# Tuning a minibinder against the kinase Xa21

The starting design is a helical, 92-residue minibinder against a segment of the receptor kinase-like protein Xa21 from Jatropha curcas.

Target sequence: MSNLRIAEYGLGSKVSTKGDIYSYGILLLEMITRKRPTDDMFKEGLNLRKFVESALPNEVSEVADPILLQEGGQSNDRIMIECLISILEIGISCSAELPTDRMDISDAAIEHCLIRDKLKDI

Starting binder: EEEEEEEESFEYIKREFSETLNLDSEKLRNAMNLMFQLAEEASKDPHGMKYDVELFDKFREELAKLSNRDKIIFILFFSKFILKILLPKEKQ

This is the structural model for those sequences.
């Protein structure tokens, strides 16, 4: 069940121009973690969503692509980490198992604007 | 038709991000072009389970050239672009 749905929506595997909010959520998670929904580690009840959800907010470095967390000595690293967490939270909310629990498009757009505005403050 | 919608959405969001964040769009453009190539190649694969590893590596190389700030901006830009073109946009 979960393997088939995840395989259809992975980044770099398939991008649909007629997607649903669920596949958008999975795409966000894949884009930041660089773990495909079909990764061999995702079995026996573990999926990409649960993998990310269990690490937030305090262990984002355990799930995010290291390239996004490269050490640069940046004074605003805290804000950058907060932005990654916020994007992952959108992905989690969009990919809830029950369709009625999923974030809708207008809420996702609002959340993106809030994240963009944080970047203005740096 | 679908390509035209993607191009219009891209330019709309590009203008929003350029006006709001005052970023160097040339570096972001390179990473975005590679991501579009990845998306296009993936859309041609009916299995949806693989992607061009070499093209993906080139994308990561371009992403690595960006500052941490610009990496996050790219992710946000791309995610908003995908939201606009992949989902029915009734309220955005």
């Amino acid at each position: 069940m979960s393997n088939l749905r995840i395989a259809e929506y992975g980044l770099g595997s398939k991008v649909s121009t007629k997607g649903d909010i669920y596949s958008y959520g999975i795409l966000l998670l894949e884009m930041i973690t660089r773990k495909r929904p079909t990764d061999d580690m995702f079995k026996e009840g573990l999926n990409l969503r649960k993998f990310v959800e269990s690490a937030l907010p305090n262990e984002v470095s355990e799930v995010a692509d290291p390239i996004l967390l490269q050490e640069g000595g940046q004074s605003n690293d805290r804000i950058m980490i907060e932005c990654l967490i916020s994007i992952l939270e959108i992905g989690i909310s969009c990919s809830a198992e029950l369709p009625t629990d999923r974030m809708d498009i207008s809420d996702a757009a609002i959340e993106h604007c809030l994240i963009r505005d944080k970047l203005k403050d740096i | 038709e679908e390509e035209e919608e993607e191009e219009e959405s891209f330019e709309y969001i590009k203008r929003e991000f350029s006006e709001t964040l005052n970023l160097d769009s040339e570096k972001l453009r390179n990473a975005m072009n590679l991501m579009f190539q990845l998306a296009e190649e993936a859309s041609k694969d009916p299995h949806g389970m693989k992607y061009d590893v070499e093209l993906f590596d080139k994308f990561r190389e371009e992403l690595a050239k960006l500052s941490n700030r610009d990496k996050i901006i790219f992710i946000l830009f791309f995610s908003k672009f995908i939201l606009k073109i992949l989902l029915p946009k009734e309220k955005q």

Helix 4 of the binder supplies most of the interface. Its Ile72, Ile75, Leu76, Phe78, Ile82 and Leu83 cover a largely nonpolar surface that includes target Tyr24, Met31, Leu68 and Leu119. Salt bridges join binder Glu16 (helix 1) to target Arg116, and binder Arg60 (helix 3) to target Asp65.

Every structure here, and every gain, loss or unchanged result, is computed rather than measured. Each step modifies the incumbent, meaning the best design so far. Residues belong to the binder unless marked as the target's.

## Step 1: Glu16Tyr and Lys50Glu

Glu16Tyr with Lys50Glu is predicted to impair binding. The variant cannot be placed reliably, so its contacts are unknown. Tyrosine cannot reproduce the salt bridge to target Arg116, a plausible cost, though the charge reversal at loop position 50 may also matter.

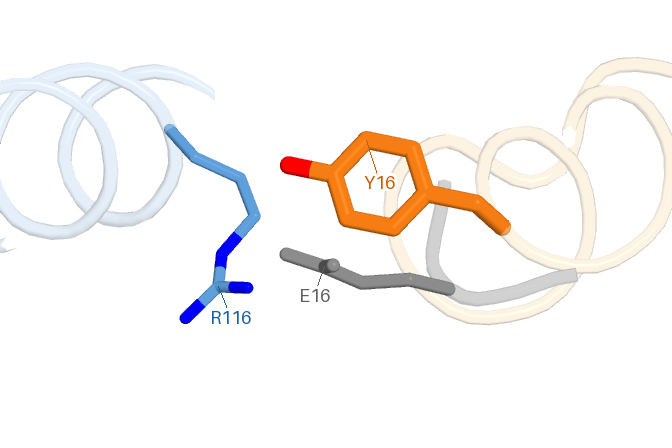
Glu16Tyr laid onto the earlier pose near target Arg116, with the old side chain gray, the new one orange and the target residue blue. Dashes in these pictures mark polar contacts in a single prediction; the text goes by what most predictions agree on, which may be fewer bonds.

## Step 2: Ala39Arg and Ala42Met

Ala39Arg and Ala42Met, both in helix 2, leave predicted affinity about the same. The pose shifts, but Arg39 finds no lasting partner and Met42 only grazes target Leu27. The longer side chains apparently add little, and the starting design stays.

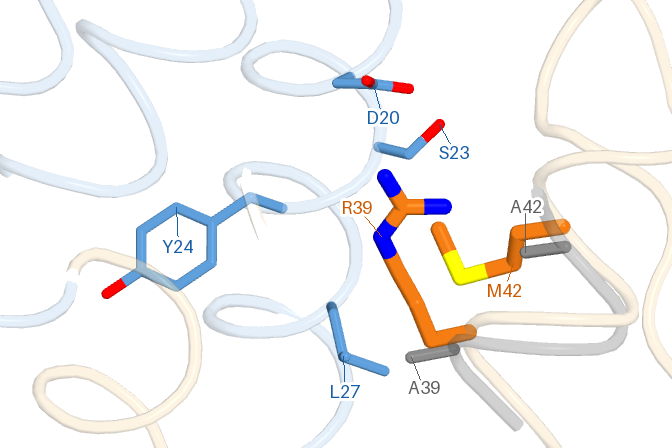
Ala42Met and Ala39Arg, with the old binder laid onto the new pose, near target Asp20, Ser23, Tyr24 and Leu27.

## Step 3: Arg60Phe and Leu76Tyr

Arg60Phe plus Leu76Tyr gives a predicted gain. Phe60 gives up the salt bridge but rests against target Met31, Arg34 and Asp65, and no longer puts a positive charge beside that arginine. Tyr76 keeps much of the leucine's packing and adds a hydrogen bond to the backbone of target His112. Reduced repulsion and the new polar anchor could each contribute. Both substitutions are carried forward.

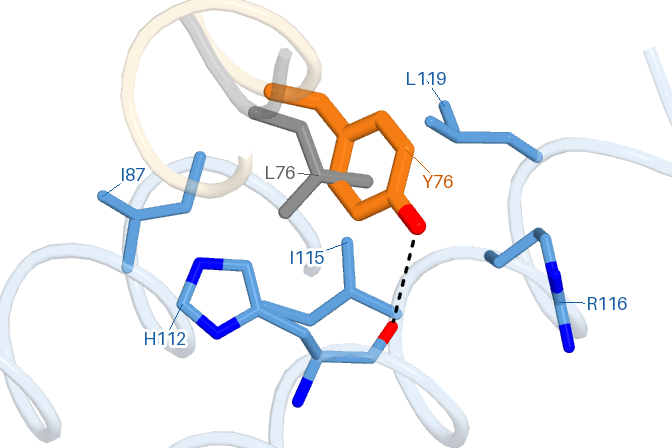
Leu76Tyr among target Ile87, His112, Ile115, Arg116 and Leu119.

## Step 4: Tyr12Phe and Leu87Lys

With Tyr12Phe and Leu87Lys, predicted affinity decreases. Position 12 in helix 1 stays outside the interface. Leu87, late in helix 4, lies against target Asp20, Ile21 and Ile105, while lysine keeps only the last of these, suggesting that a nonpolar side chain fits better.

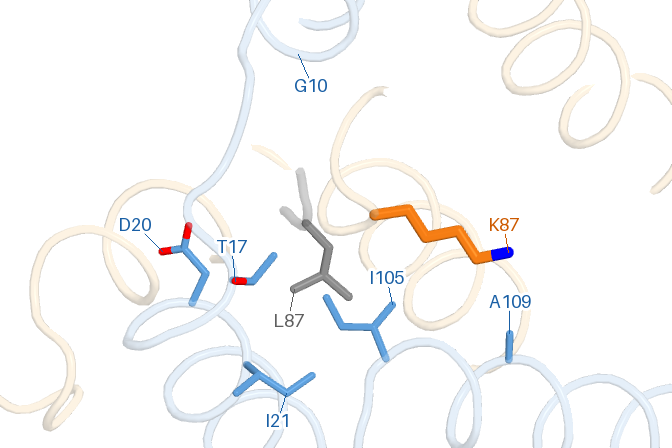
Leu87Lys near target Asp20, Ile21 and Ile105.

## Step 5: Phe56Leu, Ile82Ala and Pro88Ile

Phe56Leu, Ile82Ala and Pro88Ile bring a large predicted gain, and all three join the incumbent. Leu56 in helix 3 retains target Glu30, Arg34 and Arg36 as neighbours, and Ile88 makes no stable contact. Ala82 keeps target Tyr24 but releases target Leu27. In the shifted pose, Ala42 takes up that leucine and hydrogen-bonds through its backbone to target Ser23. Smaller side chains may let helix 2 settle closer, though no substitution is tested alone.

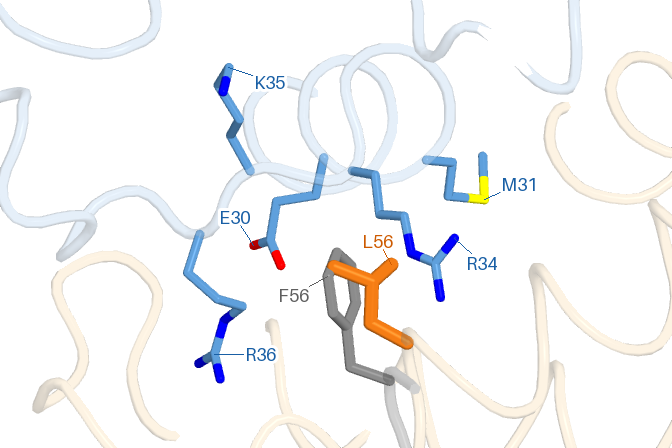
Phe56Leu beside target Glu30, Arg34 and Arg36.

## Step 6: Ile75Asn and Phe78His

Ile75Asn and Phe78His are predicted to impair binding severely. The original pair covers target Leu27, Met31, Ile32 and Leu68. The replacements still reach target Met31 and Ile32 but lose both leucines. Polar groups are costly to strip of water, and this greasy patch probably offers little in return.

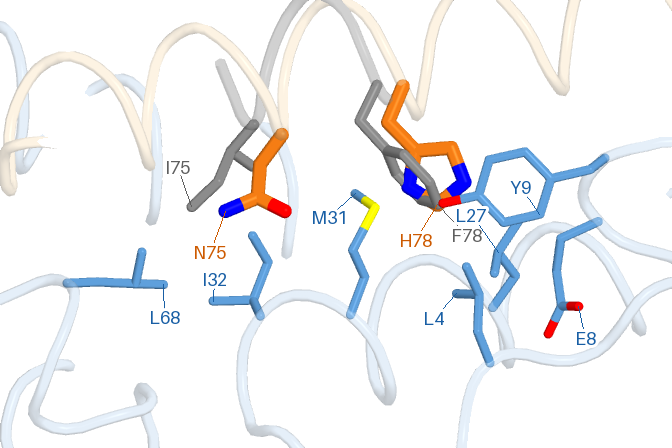
Ile75Asn and Phe78His with target Tyr9, Leu27, Met31, Ile32 and Leu68.

## Step 7: Tyr76Trp and Glu90Ile

Tyr76Trp with Glu90Ile produces a predicted loss. Tryptophan preserves the hydrogen bond to target His112 but not the packing against it, and Ile90 in the tail loses target Thr17. The pose moves and the Glu16 salt bridge breaks, perhaps to accommodate the larger ring.

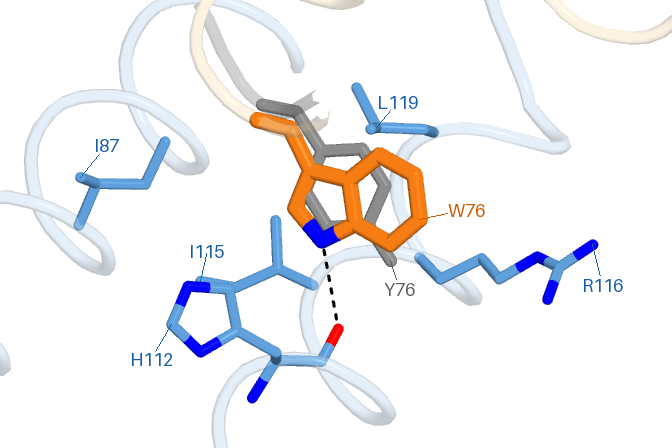
Tyr76Trp among target His112, Ile115, Arg116 and Leu119.

## Step 8: Leu63Val and Lys71Thr

After Leu63Val and Lys71Thr, predicted affinity decreases sharply. Leu63 in helix 3 has only a glancing contact to lose. Lys71 in helix 4, however, hydrogen-bonds to target Gln70 and the backbone of target Ile67. Threonine seems too short for these bonds and touches only target Leu68.

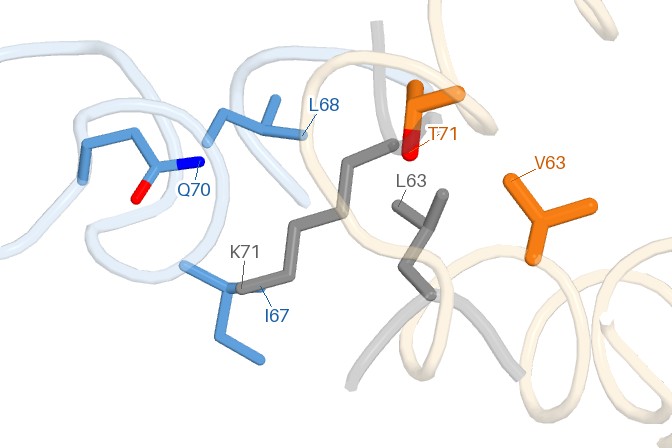
Lys71Thr and Leu63Val near target Ile67, Leu68 and Gln70.

## Step 9: Ala42Ser and Met49Lys

Ala42Ser and Met49Lys make essentially no difference to predicted binding, so neither is kept. Serine adds a hydrogen bond to the backbone of target Ser23, while loop position 49 loses a faint contact with target Thr38. The new bond may merely replace one with water.

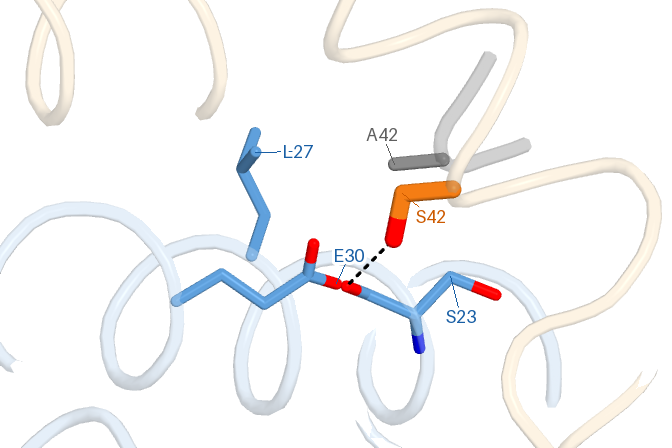
Ala42Ser beside target Ser23, Leu27 and Glu30.

## Step 10: Asp57Glu and Leu83Lys

Asp57Glu and Leu83Lys cause a large predicted loss, with no dependable model of the complex. In the incumbent, Asp57 in helix 3 pairs with target Arg34, and Leu83 nestles among target Tyr24, Ile105, Ala108 and Ala109. Burying a charge there looks more damaging than lengthening the acid, but that is an inference.

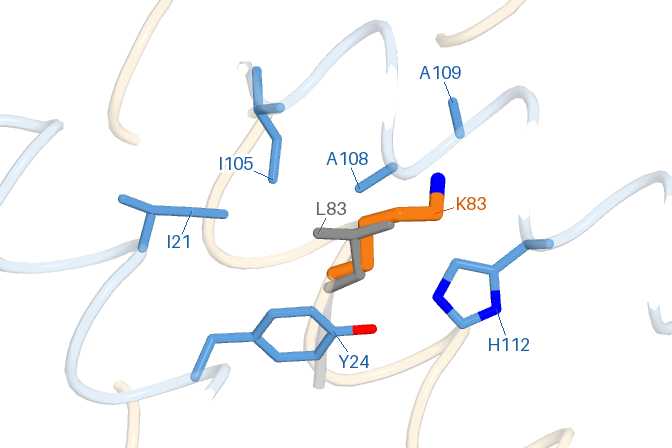
Leu83Lys with target Tyr24, Ile105, Ala108 and Ala109.

## Step 11: Pro46Asn, Lys71Ile and Glu90Ala

Together, Pro46Asn, Lys71Ile and Glu90Ala are predicted to impair binding greatly. Loop position 46 lets go of target Tyr22 and Ser23, and Ala90 hardly reaches target Thr17 and Ile105. Ile71, like threonine before it, keeps target Leu68 but forms neither of the lysine's hydrogen bonds. All three changes may share the cost.

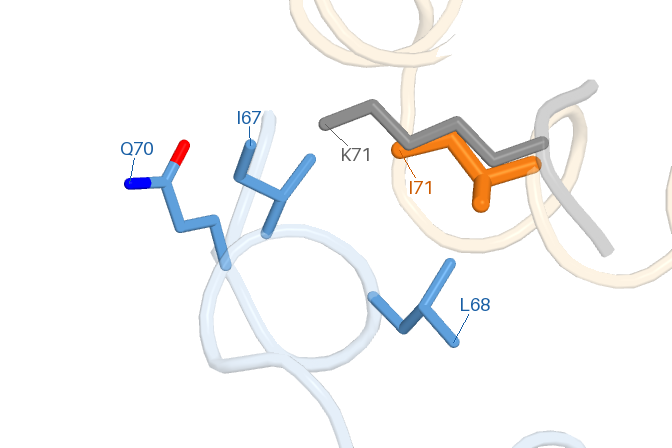
Lys71Ile near target Ile67, Leu68 and Gln70.

## Step 12: Tyr76Leu and Leu83Ile

With Tyr76Leu and Leu83Ile, predicted affinity decreases steeply, and the binder's placement becomes uncertain. Leucine lacks the hydroxyl for bonding to target His112, while isoleucine branches nearer the backbone and may fit poorly beside target Tyr24. The starting design docks with Leu76, so that reversal may not be the whole explanation.

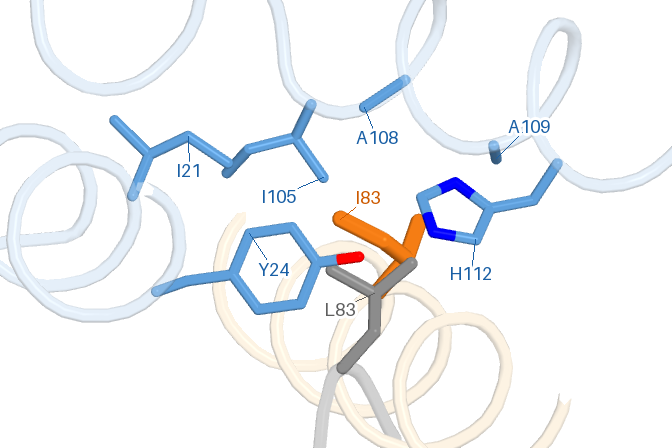
Leu83Ile with target Tyr24, Ile105, Ala108 and Ala109.

## Step 13: Phe59Leu, Leu63Met and Leu86Ile

Phe59Leu, Leu63Met and Leu86Ile add up to a predicted loss. Met63 engages target Leu68 more fully, but Leu59 in helix 3 only skims target Met31, and Ile86 in helix 4 loses target Ile21. All remain hydrophobic, so shape is the likely issue.

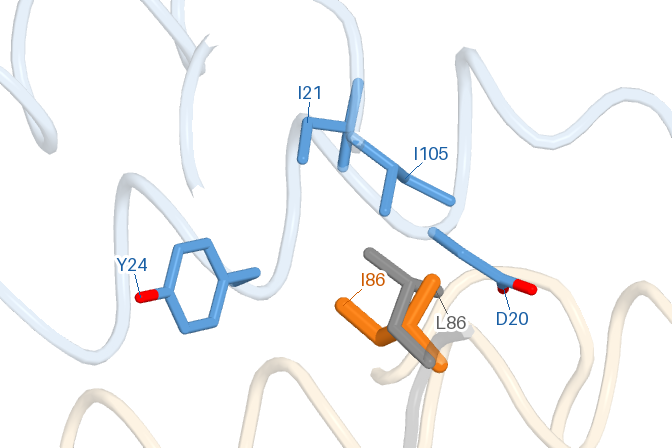
Leu86Ile beside target Asp20, Ile21, Tyr24 and Ile105.

## Step 14: Met49Gln, Phe59Ala and Leu63Tyr

Met49Gln, Phe59Ala and Leu63Tyr are predicted to impair binding. Gln49 has no lasting contact, Tyr63 merely brushes target Leu68, and Ala59 leaves target Met31 altogether. Alongside the previous step, this suggests that the reach of the Phe59 ring is useful, although position 63 changes both times.

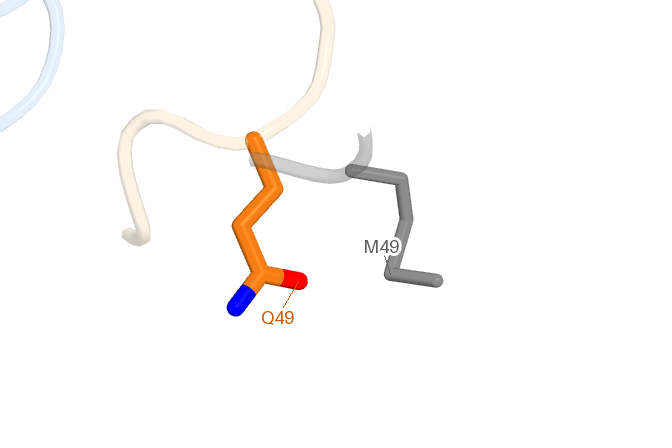
Met49Gln, with the old binder laid onto the new pose and no target residue close enough to draw.

## Step 15: Tyr51Lys and Phe77Tyr

With Tyr51Lys and Phe77Tyr, predicted affinity increases greatly, and both are carried forward. Neither old residue holds a steady contact. Now Lys51 in the loop meets target Thr38, and Tyr77 in helix 4 grazes target Arg116. Elsewhere, Leu38 gains target Leu27 and Lys50 gains target Arg36, although Glu41 approaches the like charge of target Glu30. The direct contacts hardly explain so large an effect; better seating of helix 2 and the loop might.

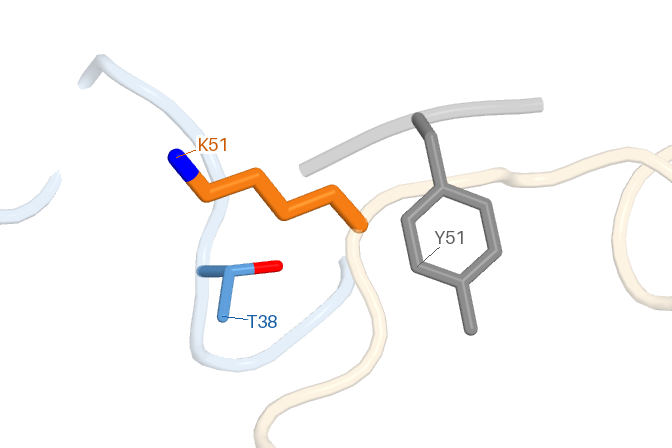
Tyr51Lys beside target Thr38.

## Step 16: Glu16Trp, Lys51Trp and Asn68Thr

Glu16Trp, Lys51Trp and Asn68Thr lead to a large predicted loss. The salt bridge to target Arg116 disappears, as does the hydrogen bond from position 68, early in helix 4, to the backbone of target Gln70. Position 51 swaps target Thr38 for target Leu27, which apparently cannot offset the missing polar links.

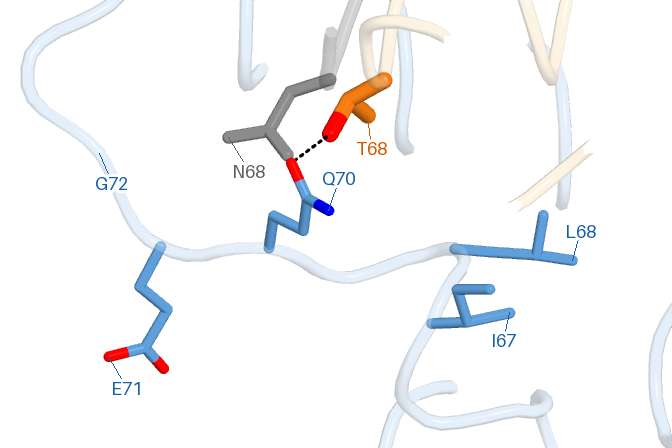
Asn68Thr near target Leu68 and Gln70.

## Step 17: Ala42Asn, Ile75Lys and Leu86Phe

Ala42Asn, Ile75Lys and Leu86Phe are predicted to impair binding heavily. Asn42 stays peripheral, and Phe86 retains target Asp20 and Tyr24. Lys75 hydrogen-bonds to the backbone of target Met31 but brings a charge beside target Ile32 and Leu68. That is a likely liability, consistent with the earlier asparagine result.

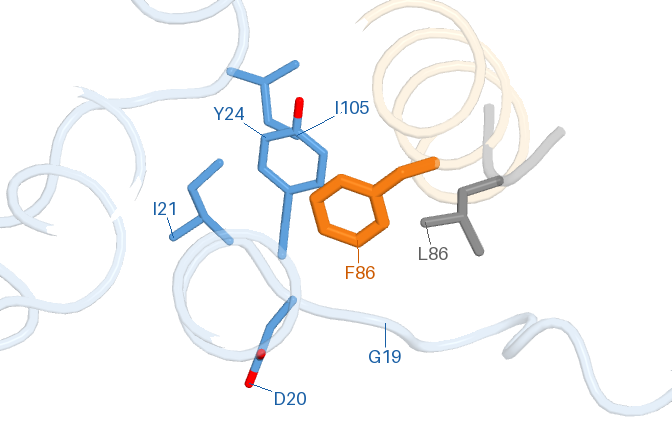
Leu86Phe beside target Gly19, Asp20 and Tyr24.

## Step 18: Phe60Gln and Asn68Tyr

For Phe60Gln with Asn68Tyr, the predicted loss is large. Phe60 spans target Met31, Ile32, Arg34, Asp65 and Ile67, whereas glutamine meets only target Asn3. Tyr68 packs more widely and trades the hydrogen bond to target Gln70 for one to target Asp77, seemingly too little to replace the aromatic anchor.

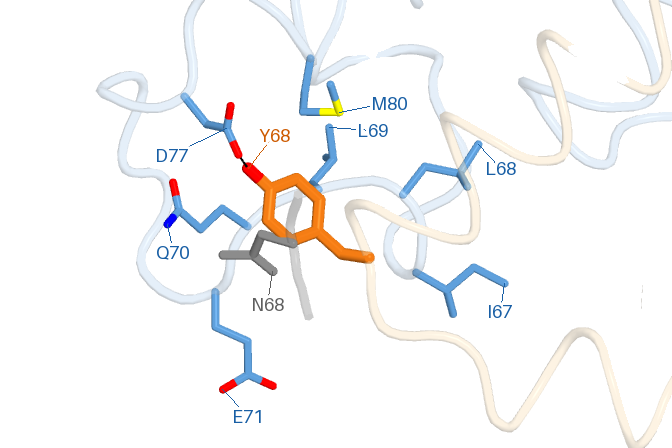
Asn68Tyr among target Leu68, Leu69, Gln70, Asp77 and Met80.

## Step 19: Lys51Arg and Ser79Tyr

With Lys51Arg and Ser79Tyr, predicted affinity decreases sharply. Arg51 forms a salt bridge with target Glu30 but sits near the positive target Arg36. Tyr79 gains packing and a hydrogen bond to the backbone of target Ala108, yet loses the serine's bonds to target Tyr24 and His112. Its bulk may force the shift in pose, in which Leu38 and Lys50 lose packing.

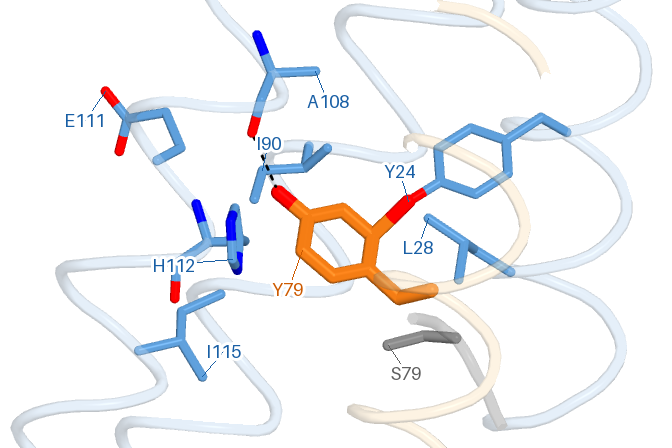
Ser79Tyr among target Tyr24, Leu28, Ile90, Ala108 and His112.

## The resulting design

The best design comes from step 15 and shows a large predicted gain over the start. It carries Tyr51Lys, Phe56Leu, Arg60Phe, Leu76Tyr, Phe77Tyr, Ile82Ala and Pro88Ile, and its interface is modelled with confidence.

Final binder: EEEEEEEESFEYIKREFSETLNLDSEKLRNAMNLMFQLAEEASKDPHGMKKDVELLDKFFEELAKLSNRDKIIFIYYFSKFALKILLIKEKQ

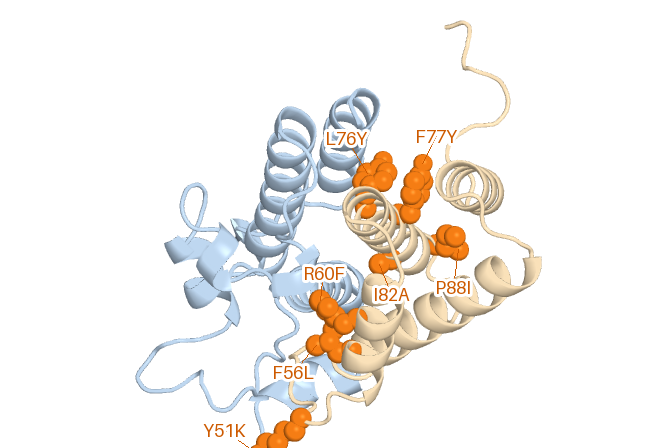
The whole final complex, with the target pale blue, the binder pale orange and side chains that differ from the start as orange spheres.

## What this target wants from a binder

Substitutions always come in groups here, so preferences at single positions are inferred. The predictions favor a nonpolar face on helix 4, with Ile75 and Phe78 over target Met31, Ile32 and Leu68, and leucines at 83, 86 and 87 around target Tyr24 and Ile105. They favor small residues at 79 and 82, and tyrosine at 76 to both pack and hydrogen-bond with target His112.

On helix 3, they favor phenylalanines at 59 and 60 against target Met31, with leucine at 56. Around this core, the preferred side chains are polar: Glu16 for target Arg116, Lys51 for target Thr38, Asp57 for target Arg34, Asn68 for target Gln70, and a long Lys71 alongside target Ile67.

The predictions argue against polar or charged groups on the nonpolar face, shorter branched residues at 71, and extra bulk at 79 or beyond tyrosine at 76. They tend to favor keeping the whole binder seated over gaining contacts for one side chain.